# Designing a minibinder against methylglyoxal synthase

The target was methylglyoxal synthase from Panacibacter, a member of an enzyme family that converts dihydroxyacetone phosphate into methylglyoxal.

Target sequence: MEKGNMTTVKRIAITAQEHKKTELIEWSYFKREALAKHQLIATGTTADIIEGTVDVPVQKILSGAVGGYTQLATMIEEGKIDALIFFSDAMKDSFNNSDIRKLLELAISHNIIVCCNRTTADYVMDSILMNESYTPEGPAYIPASKKGALTAVAEDEIKLAV

The site was mostly helical. One stretch of the target supplied Lys21, Thr22, Ile25, Glu26, Tyr29 and Phe30, and another supplied Thr45, Asp48, Ile49, Gly52 and Thr53. Glu18 and Asp55 lay in loops.

Starting binder, 66 residues: SEEALSESVKFLIKLVREVIDNERRREMYIAILENVEKRGSPKLAQAMFDIFEEILERRRRRRRRR

Folding the sequences together gives this model.
């Protein structure tokens, strides 16, 4: 299987900071049937919570504060994660943490599914795409429509931009 | 012990009925607590107890400020 392709079973990494544990419990309980279709990976006590609310095995890695965010980042670099669900405390404090910033930057640059709040996670878990294979698309640049001359200019610009 | 866990779960279920106003959330917490007892999982039990302790502490802080 090519790196970056998502199978029908997604590999979902879940982590929640301290003030978000209640939200994690509620979300994972109400989405338990959808979550149970996938492979779940979680940091520290988040893994214990998810095993209880979803009632499936969860791959437990270190707590975020003691290396778990770095473990997730490495897994993303290795193409082992399809979705990152990250319930974060106050934004300013989270983005001051370099491990969290690196984790989120890698998730974005690898174009995996990223949810940083409950609303997005709700919509994602209910998406029909979560149960289908999927090849993430990279950004596609399509020049303004008029053919001919625009095609020649676009080739020159692509060559220079590379 | 199983007896200590079962008594703690019973206590927490009573507390959930008293403290959690939203019916959907109340039913959720009761279901989770019953699963804690069924699985006999100390780590899940501790996570749930820690979360309920935080909920109760927030209620105490609001009452003292009012």
């Amino acid at each position: 299987m090519e790196k970056g392709n998502m199978t029908t079973v997604k590999r979902i990494a879940i982590t929640a900071q301290e003030h978000k544990k209640t939200e994690l419990i509620e979300w994972s309980y109400f989405k338990r049937e959808a979550l149970a279709k996938h492979q779940l990976i979680a940091t520290g006590t988040t893994a214990d919570i998810i095993e209880g609310t979803v009632d499936v095995p969860v791959q437990k890695i270190l707590s975020g504060a003691v290396g778990g965010y770095t473990q997730l980042a490495t897994m993303i670099e290795e193409g082992k994660i399809d979705a990152l669900i990250f319930f974060s405390d106050a934004m300013k404090d989270s983005f001051n943490n370099s491990d969290i910033r690196k984790l989120l930057e890698l998730a974005i640059s690898h174009n995996i599914i990223v949810c940083c709040n409950r609303t997005t996670a709700d919509y994602v878990m209910d998406s029909i795409l979560m149960n289908e294979s999927y090849t993430p698309e990279g950004p596609a640049y399509i020049p303004a429509s008029k053919k001919g001359a625009l095609t020649a200019v676009a080739e020159d610009e692509i060559k220079l931009a590379v | 012990s199983e007896e200590a866990l079962s008594e703690s779960v019973k206590f927490l279920i009573k507390l959930v009925r008293e403290v959690i106003d939203n019916e959907r959330r109340r039913e959720m917490y009761i279901a989770i607590l019953e699963n804690v007892e069924k699985r006999g999982s100390p780590k899940l039990a501790q996570a749930m107890f820690d979360i309920f302790e935080e909920i109760l502490e927030r209620r105490r802080r609001r009452r003292r400020r009012r």

The binder met this surface with its second and third helices. Each design mutated the best binder so far, called the template, and was compared with it. All structures and changes in binding came from computation, not from experiment. Below, target residues are labelled as such, and all others belong to the binder.

## Design 1: Arg25→Ser/Glu54→Met

The predicted grip of the Arg25→Ser/Glu54→Met variant on the target loosened. Arg25, in helix 2, had formed a salt bridge with target Glu26, whereas the short, neutral serine made no lasting contact. Met54, in helix 3, only grazed target Thr22. Losing the charge pair was a plausible cause, despite a new one between Lys38 and target Asp55, but the two mutations were not separated. The template stayed.

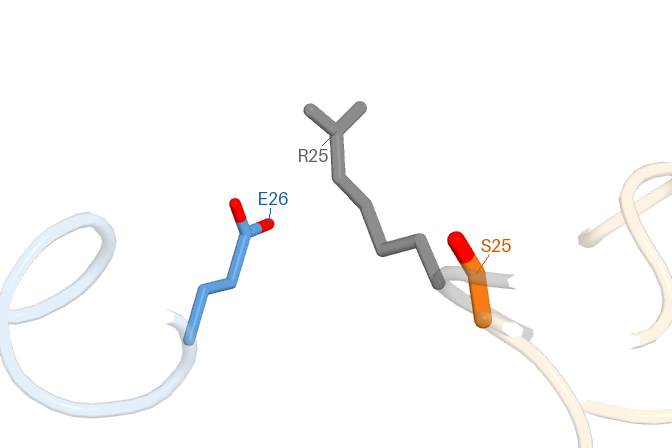
Arg25→Ser beside target Glu26, with the old side chain in gray, the new one in orange and target residues in blue. In every panel, a dashed line is a polar contact in that particular model; a bond that most other predictions lack is treated as absent in the text.

## Design 2: Leu44→Ile

The Leu44→Ile mutant looked like a step backward in the prediction. Leu44, in helix 3, had rested against target Gly52, and with isoleucine the binder could not be placed reliably. Isoleucine branches closer to the backbone and may have fitted less well, though no dependable contacts were available to show it. Leucine was retained.

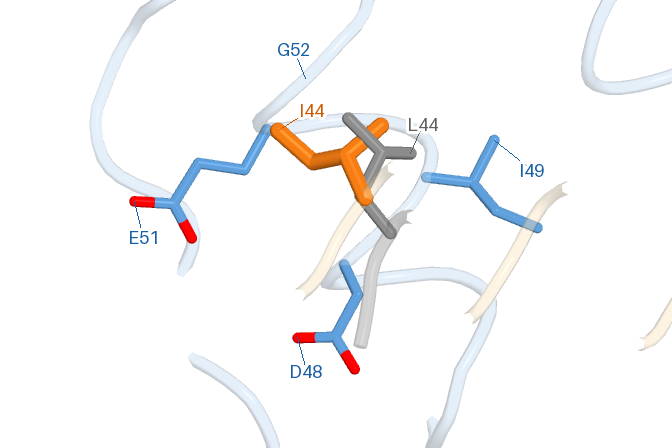
Leu44→Ile with target Asp48, Ile49, Glu51 and Gly52.

## Design 3: Glu54→Arg

Glu54→Arg did essentially nothing to computed binding. The glutamate had no persistent partner on the target, and arginine merely brushed target Thr22. Tolerance of a charge reversal suggested that this position lay outside the working interface. The template was unchanged.

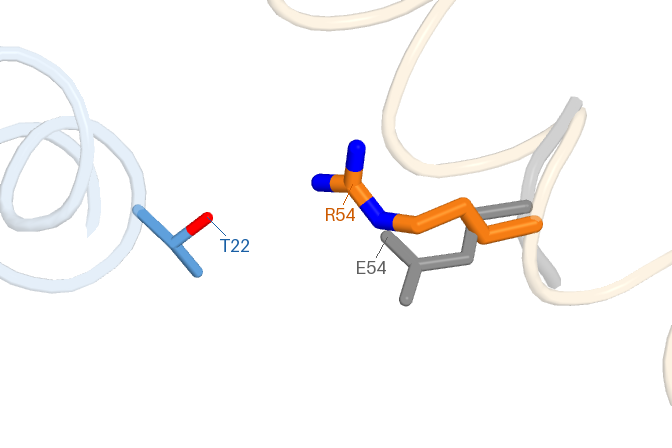
Glu54→Arg near target Thr22, with the old binder laid onto the new pose.

## Design 4: Ile32→Val

Ile32→Val was predicted to be beneficial for binding. Both side chains, in helix 2, packed against target Tyr29 and Thr53, so the contacts alone did not explain the gain. Valine is one carbon smaller and may have let the helix settle more comfortably in a tight space. This design became the template.

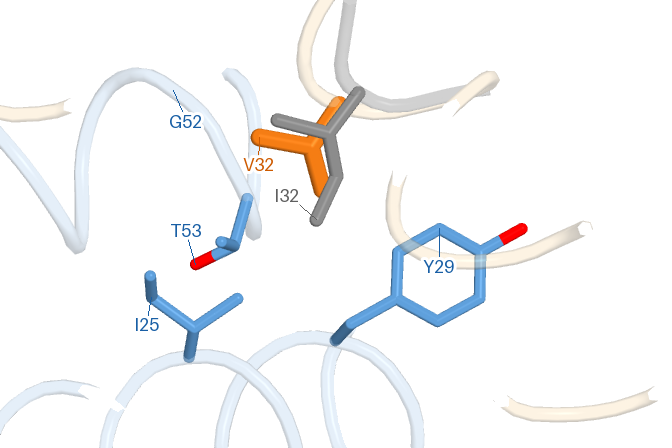
Ile32→Val among target Ile25, Tyr29, Gly52 and Thr53.

## Design 5: Arg39→Tyr/Lys43→Val

The modelled grip tightened with Arg39→Tyr/Lys43→Val. At the end of helix 2, Arg39 had formed a salt bridge with target Asp55. Tyrosine hydrogen-bonded to that residue instead and packed against target Glu51. In helix 3, Lys43 had touched target Asp48 but lay near the like charge of target Lys60, while valine packed against target Thr45 and Asp48. Asn35 also gained packing on target Gly52. Added packing and relief of repulsion could both have helped, and the pair was carried forward.

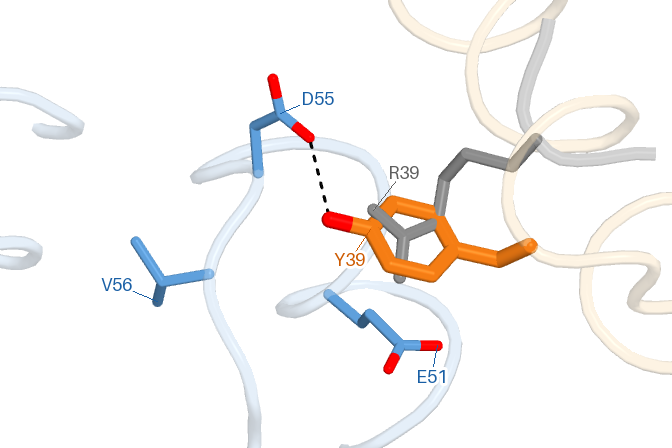
Arg39→Tyr with target Glu51, Asp55 and Val56.

## Design 6: Met28→Leu/Tyr39→Arg

The Met28→Leu/Tyr39→Arg mutant looked like a large step backward in the model. Leu28, in helix 2, kept methionine's contacts with target Glu26, Tyr29 and Phe30, and Arg39 formed salt bridges with target Glu51 and Asp55. Elsewhere, Val32 and Leu44 gained packing while Asn35 and Ile51 lost some. These contacts did not account for so large a decline, and neither mutation could be blamed alone. New salt bridges were evidently no guarantee of improvement, and the template stayed.

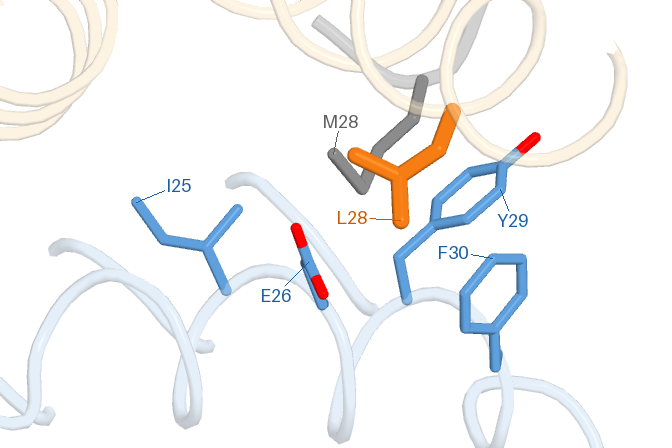
Met28→Leu with target Ile25, Glu26, Tyr29 and Phe30.

## Design 7: Glu27→Lys

Glu27→Lys left predicted binding about where it was. Glu27, in helix 2, had only skimmed target Tyr29, and lysine found no stable partner. Some packing shifted elsewhere, but charge at this peripheral position seemed to matter little. The mutation was not kept.

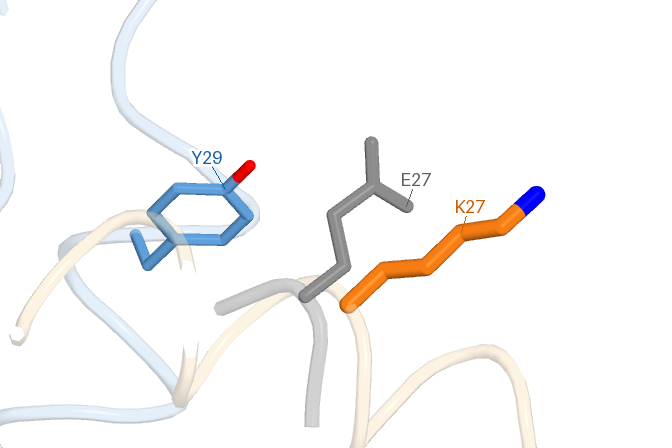
Glu27→Lys near target Tyr29.

## Design 8: Ser41→Asn/Val43→Thr

Ser41→Asn/Val43→Thr was expected to benefit binding. In the loop before helix 3, Ser41 had hardly reached target Asp48, but the longer asparagine hydrogen-bonded to its backbone. Threonine preserved valine's packing on target Thr45 and Asp48 and added a hydrogen bond to the aspartate.

Val32 and Leu44 also packed more extensively, while Asn35, Lys38 and Tyr39 each lost an interaction. Anchoring around target Asp48 and closer hydrophobic packing may have outweighed those losses. The double mutant became the template.

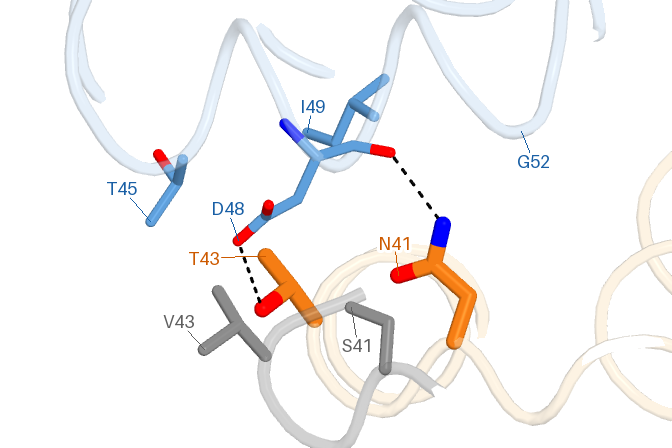
Ser41→Asn/Val43→Thr with target Thr45, Asp48, Ile49 and Gly52.

## Design 9: Thr43→Ile

With Thr43→Ile, the computed grip neither tightened nor loosened. Isoleucine still packed against target Thr45 and Asp48 but had no hydroxyl for a hydrogen bond. That bond therefore appeared dispensable, or replaceable by a little more nonpolar surface. Threonine remained in the template.

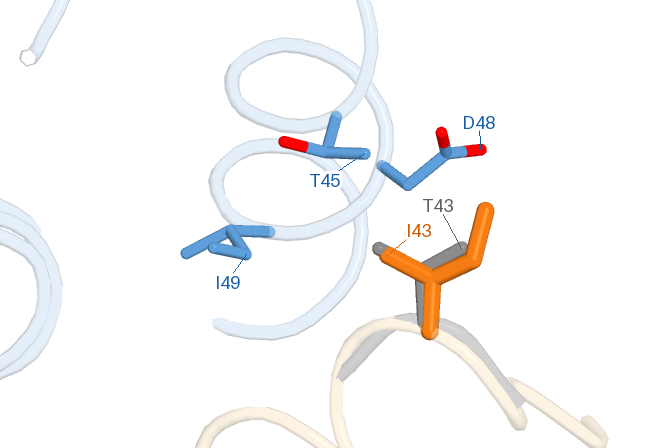
Thr43→Ile with target Thr45, Asp48 and Ile49.

## Design 10: Tyr29→Arg

The binder's Tyr29→Arg mutant looked like a major setback in the prediction. This helix 2 tyrosine had hydrogen-bonded to target Glu26. Arginine could in principle pair with a glutamate, yet no trustworthy pose emerged. The rigid ring may have positioned the hydrogen bond or supported the binder's own fold. Tyrosine was retained.

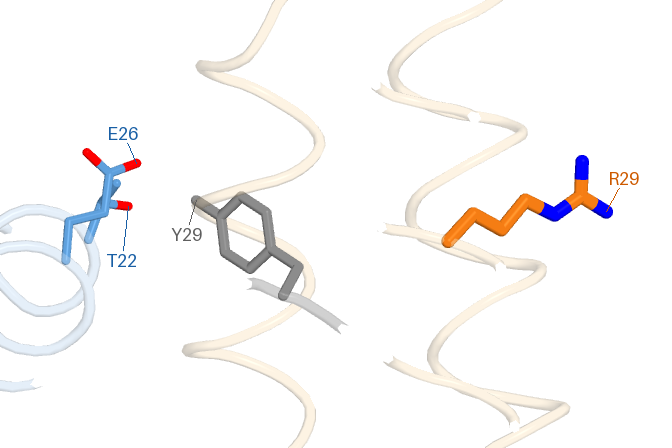
Binder Tyr29→Arg near target Thr22 and Glu26, with the variant laid onto the earlier design's pose.

## Design 11: Leu44→Ala

Leu44→Ala sharply reduced predicted binding. Leucine had covered target Ile25, Ile49 and Gly52, whereas alanine touched target Glu51 in a shifted pose. Val36, Ala47 and Met48 picked up contacts, but Asn41 and Thr43 both lost their hydrogen bonds to target Asp48. Together with the isoleucine result, this suggested that leucine's size and shape held helix 3 in register. The template stayed.

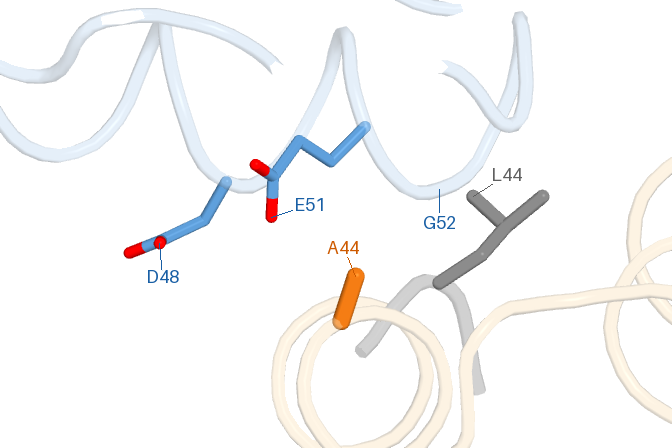
Leu44→Ala with target Asp48, Glu51 and Gly52, the old binder laid onto the new pose.

## Design 12: Arg24→Trp/Met28→Ile

Arg24→Trp/Met28→Ile was predicted to be detrimental. Trp24, in helix 2, packed against target Phe30 as arginine had. Ile28 kept target Tyr29 but lost methionine's contacts with target Glu26 and Phe30. The shorter reach of isoleucine was a reasonable explanation, although tryptophan's bulk might also have contributed. Neither mutation was kept.

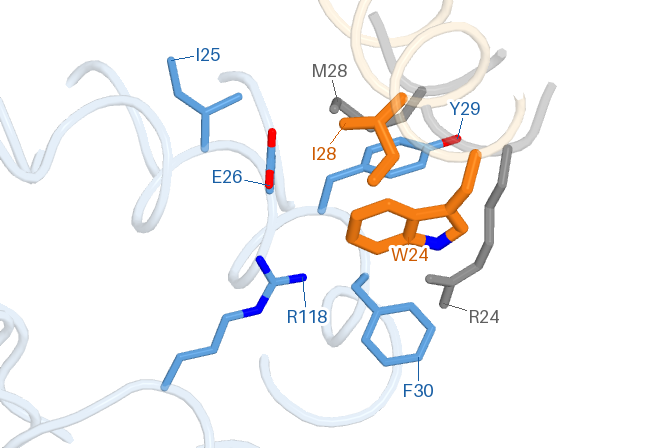
Arg24→Trp/Met28→Ile with target Ile25, Glu26, Tyr29, Phe30 and Arg118.

## Design 13: Val32→Trp

The modelled grip loosened greatly with Val32→Trp. Valine had nestled against target Tyr29 and Thr53, and the tryptophan variant had no convincing bound arrangement. Since trimming isoleucine to valine had helped, the simplest inference was that this space was too small for an indole ring. Valine stayed.

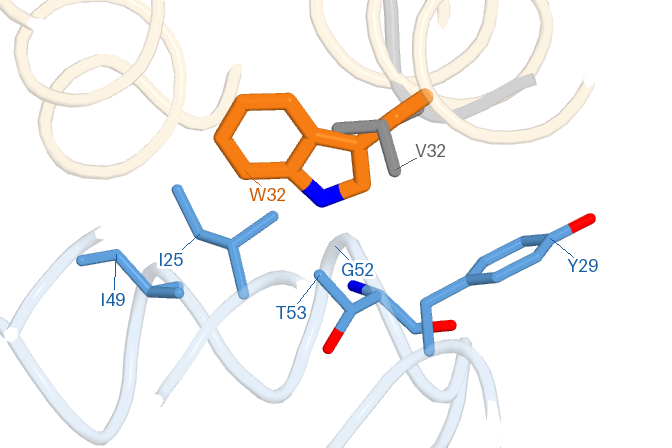
Val32→Trp among target Ile25, Tyr29, Ile49, Gly52 and Thr53, with the variant laid onto the earlier design's pose.

## Design 14: Met48→Val

The Met48→Val mutant looked like an improvement in the computation. Met48, in helix 3, had packed against target Ile25. Valine scarcely touched that residue, and Met28 now packed against it instead. The smaller side chain may have made room for its neighbor from helix 2, so less contact at one position could give a better fit overall. This design became the template.

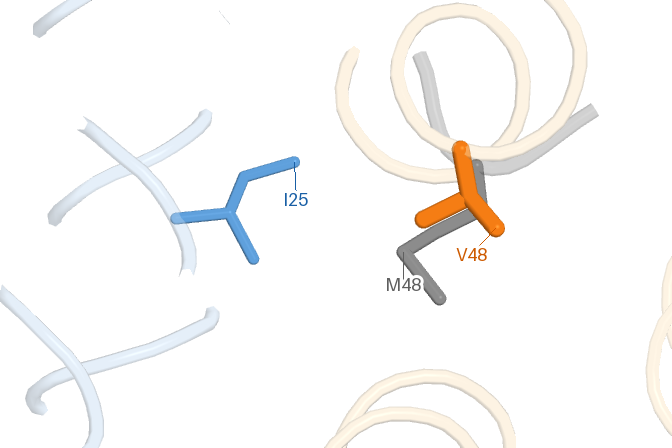
Met48→Val beside target Ile25.

## Design 15: Arg25→Glu/Leu44→Ile

Arg25→Glu/Leu44→Ile greatly reduced computed binding. Glu25 replaced the salt bridge to target Glu26 with a close pair of negative charges. Ile44 kept target Ile49 and Gly52 but lost target Ile25. The binder's Tyr29 also lost its hydrogen bond and Val32 its packing on target Tyr29, and renewed contacts from Asn35, Lys38 and Tyr39 did not compensate. Leu44→Ile had already been unfavorable alone, and repulsion probably added to the damage. The template stayed.

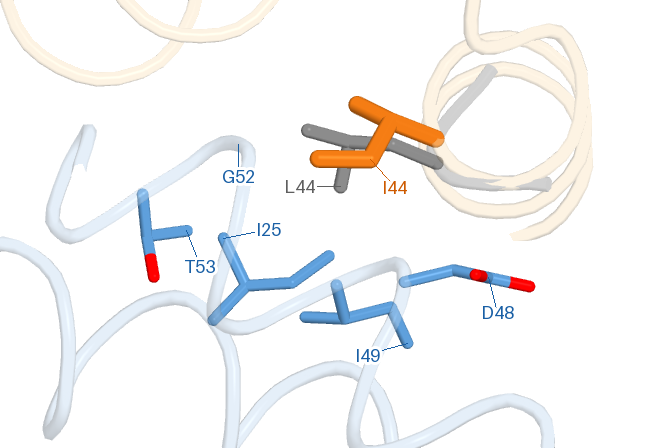
Leu44→Ile with target Ile25, Asp48, Ile49, Gly52 and Thr53.

## Design 16: Ala31→Phe/Val48→Leu

Ala31→Phe/Val48→Leu was expected to harm binding. Phe31, in helix 2, packed against target Tyr29 just as alanine had, and Leu48 remained only marginally in touch with target Ile25. Meanwhile, Val32 lost its packing on target Tyr29, and the binder's Tyr29 lost its hydrogen bond to target Glu26. Extra bulk at either position may have nudged helix 2 out of place. Both mutations were dropped.

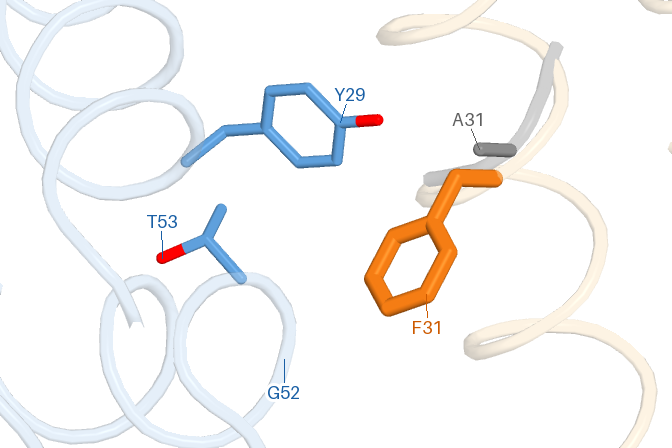
Ala31→Phe with target Tyr29, Gly52 and Thr53.

## Design 17: Met28→Ala

The predicted grip loosened with Met28→Ala. Methionine had spanned target Ile25, Glu26, Tyr29 and Phe30, while alanine reached only the two aromatic residues. The binder's Tyr29 took up packing on the other two, apparently without making good the loss. This single mutation supported the value of a long side chain here, and methionine was retained.

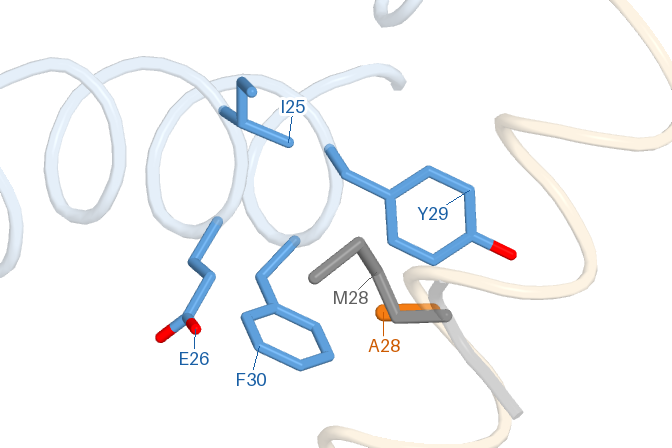
Met28→Ala with target Ile25, Glu26, Tyr29 and Phe30.

## The resulting binder

The best binder was design 14, which carried Ile32→Val/Arg39→Tyr/Ser41→Asn/Lys43→Thr/Met48→Val. It was predicted to bind far better than the starting design, and its interface was modelled with confidence.

Final sequence: SEEALSESVKFLIKLVREVIDNERRREMYIAVLENVEKYGNPTLAQAVFDIFEEILERRRRRRRRR

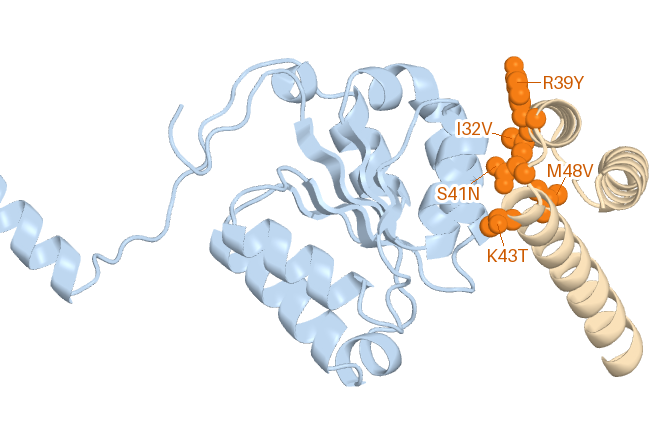
The whole final complex, with the target in pale blue, the binder in pale orange and side chains that differ from the start as orange spheres.

## What this target wants from a binder

The predictions favored two hydrophobic anchors: a long, flexible methionine at binder position 28, spanning target Ile25, Glu26, Tyr29 and Phe30, and leucine at 44, covering target Ile25, Ile49 and Gly52. Around them, compact side chains fared best, with valine at 32 and 48 and, less certainly, alanine at 31. Arg24 on target Phe30, Ala47 on target Ile49, and Ile51 on target Lys21 and Thr22 completed the packing.

The favored polar contacts centred on two acidic residues. Target Glu26 paired with binder Arg25 and Tyr29, while target Asp48 was held by Asn41 and Thr43, although isoleucine served about as well at 43. Tyr39 arrived in a favorable pair but was not among the main final contacts. Charge at 27 and 54 made little difference, and the closeness of Asp50 to the like charge of target Glu18 went untested.

The predictions argued against shortening or reshaping the anchors, putting a large ring at 32, replacing the binder's Tyr29 with arginine, or facing target Glu26 with a negative charge. Overall, they favored a close steric fit over added bulk or extra salt bridges.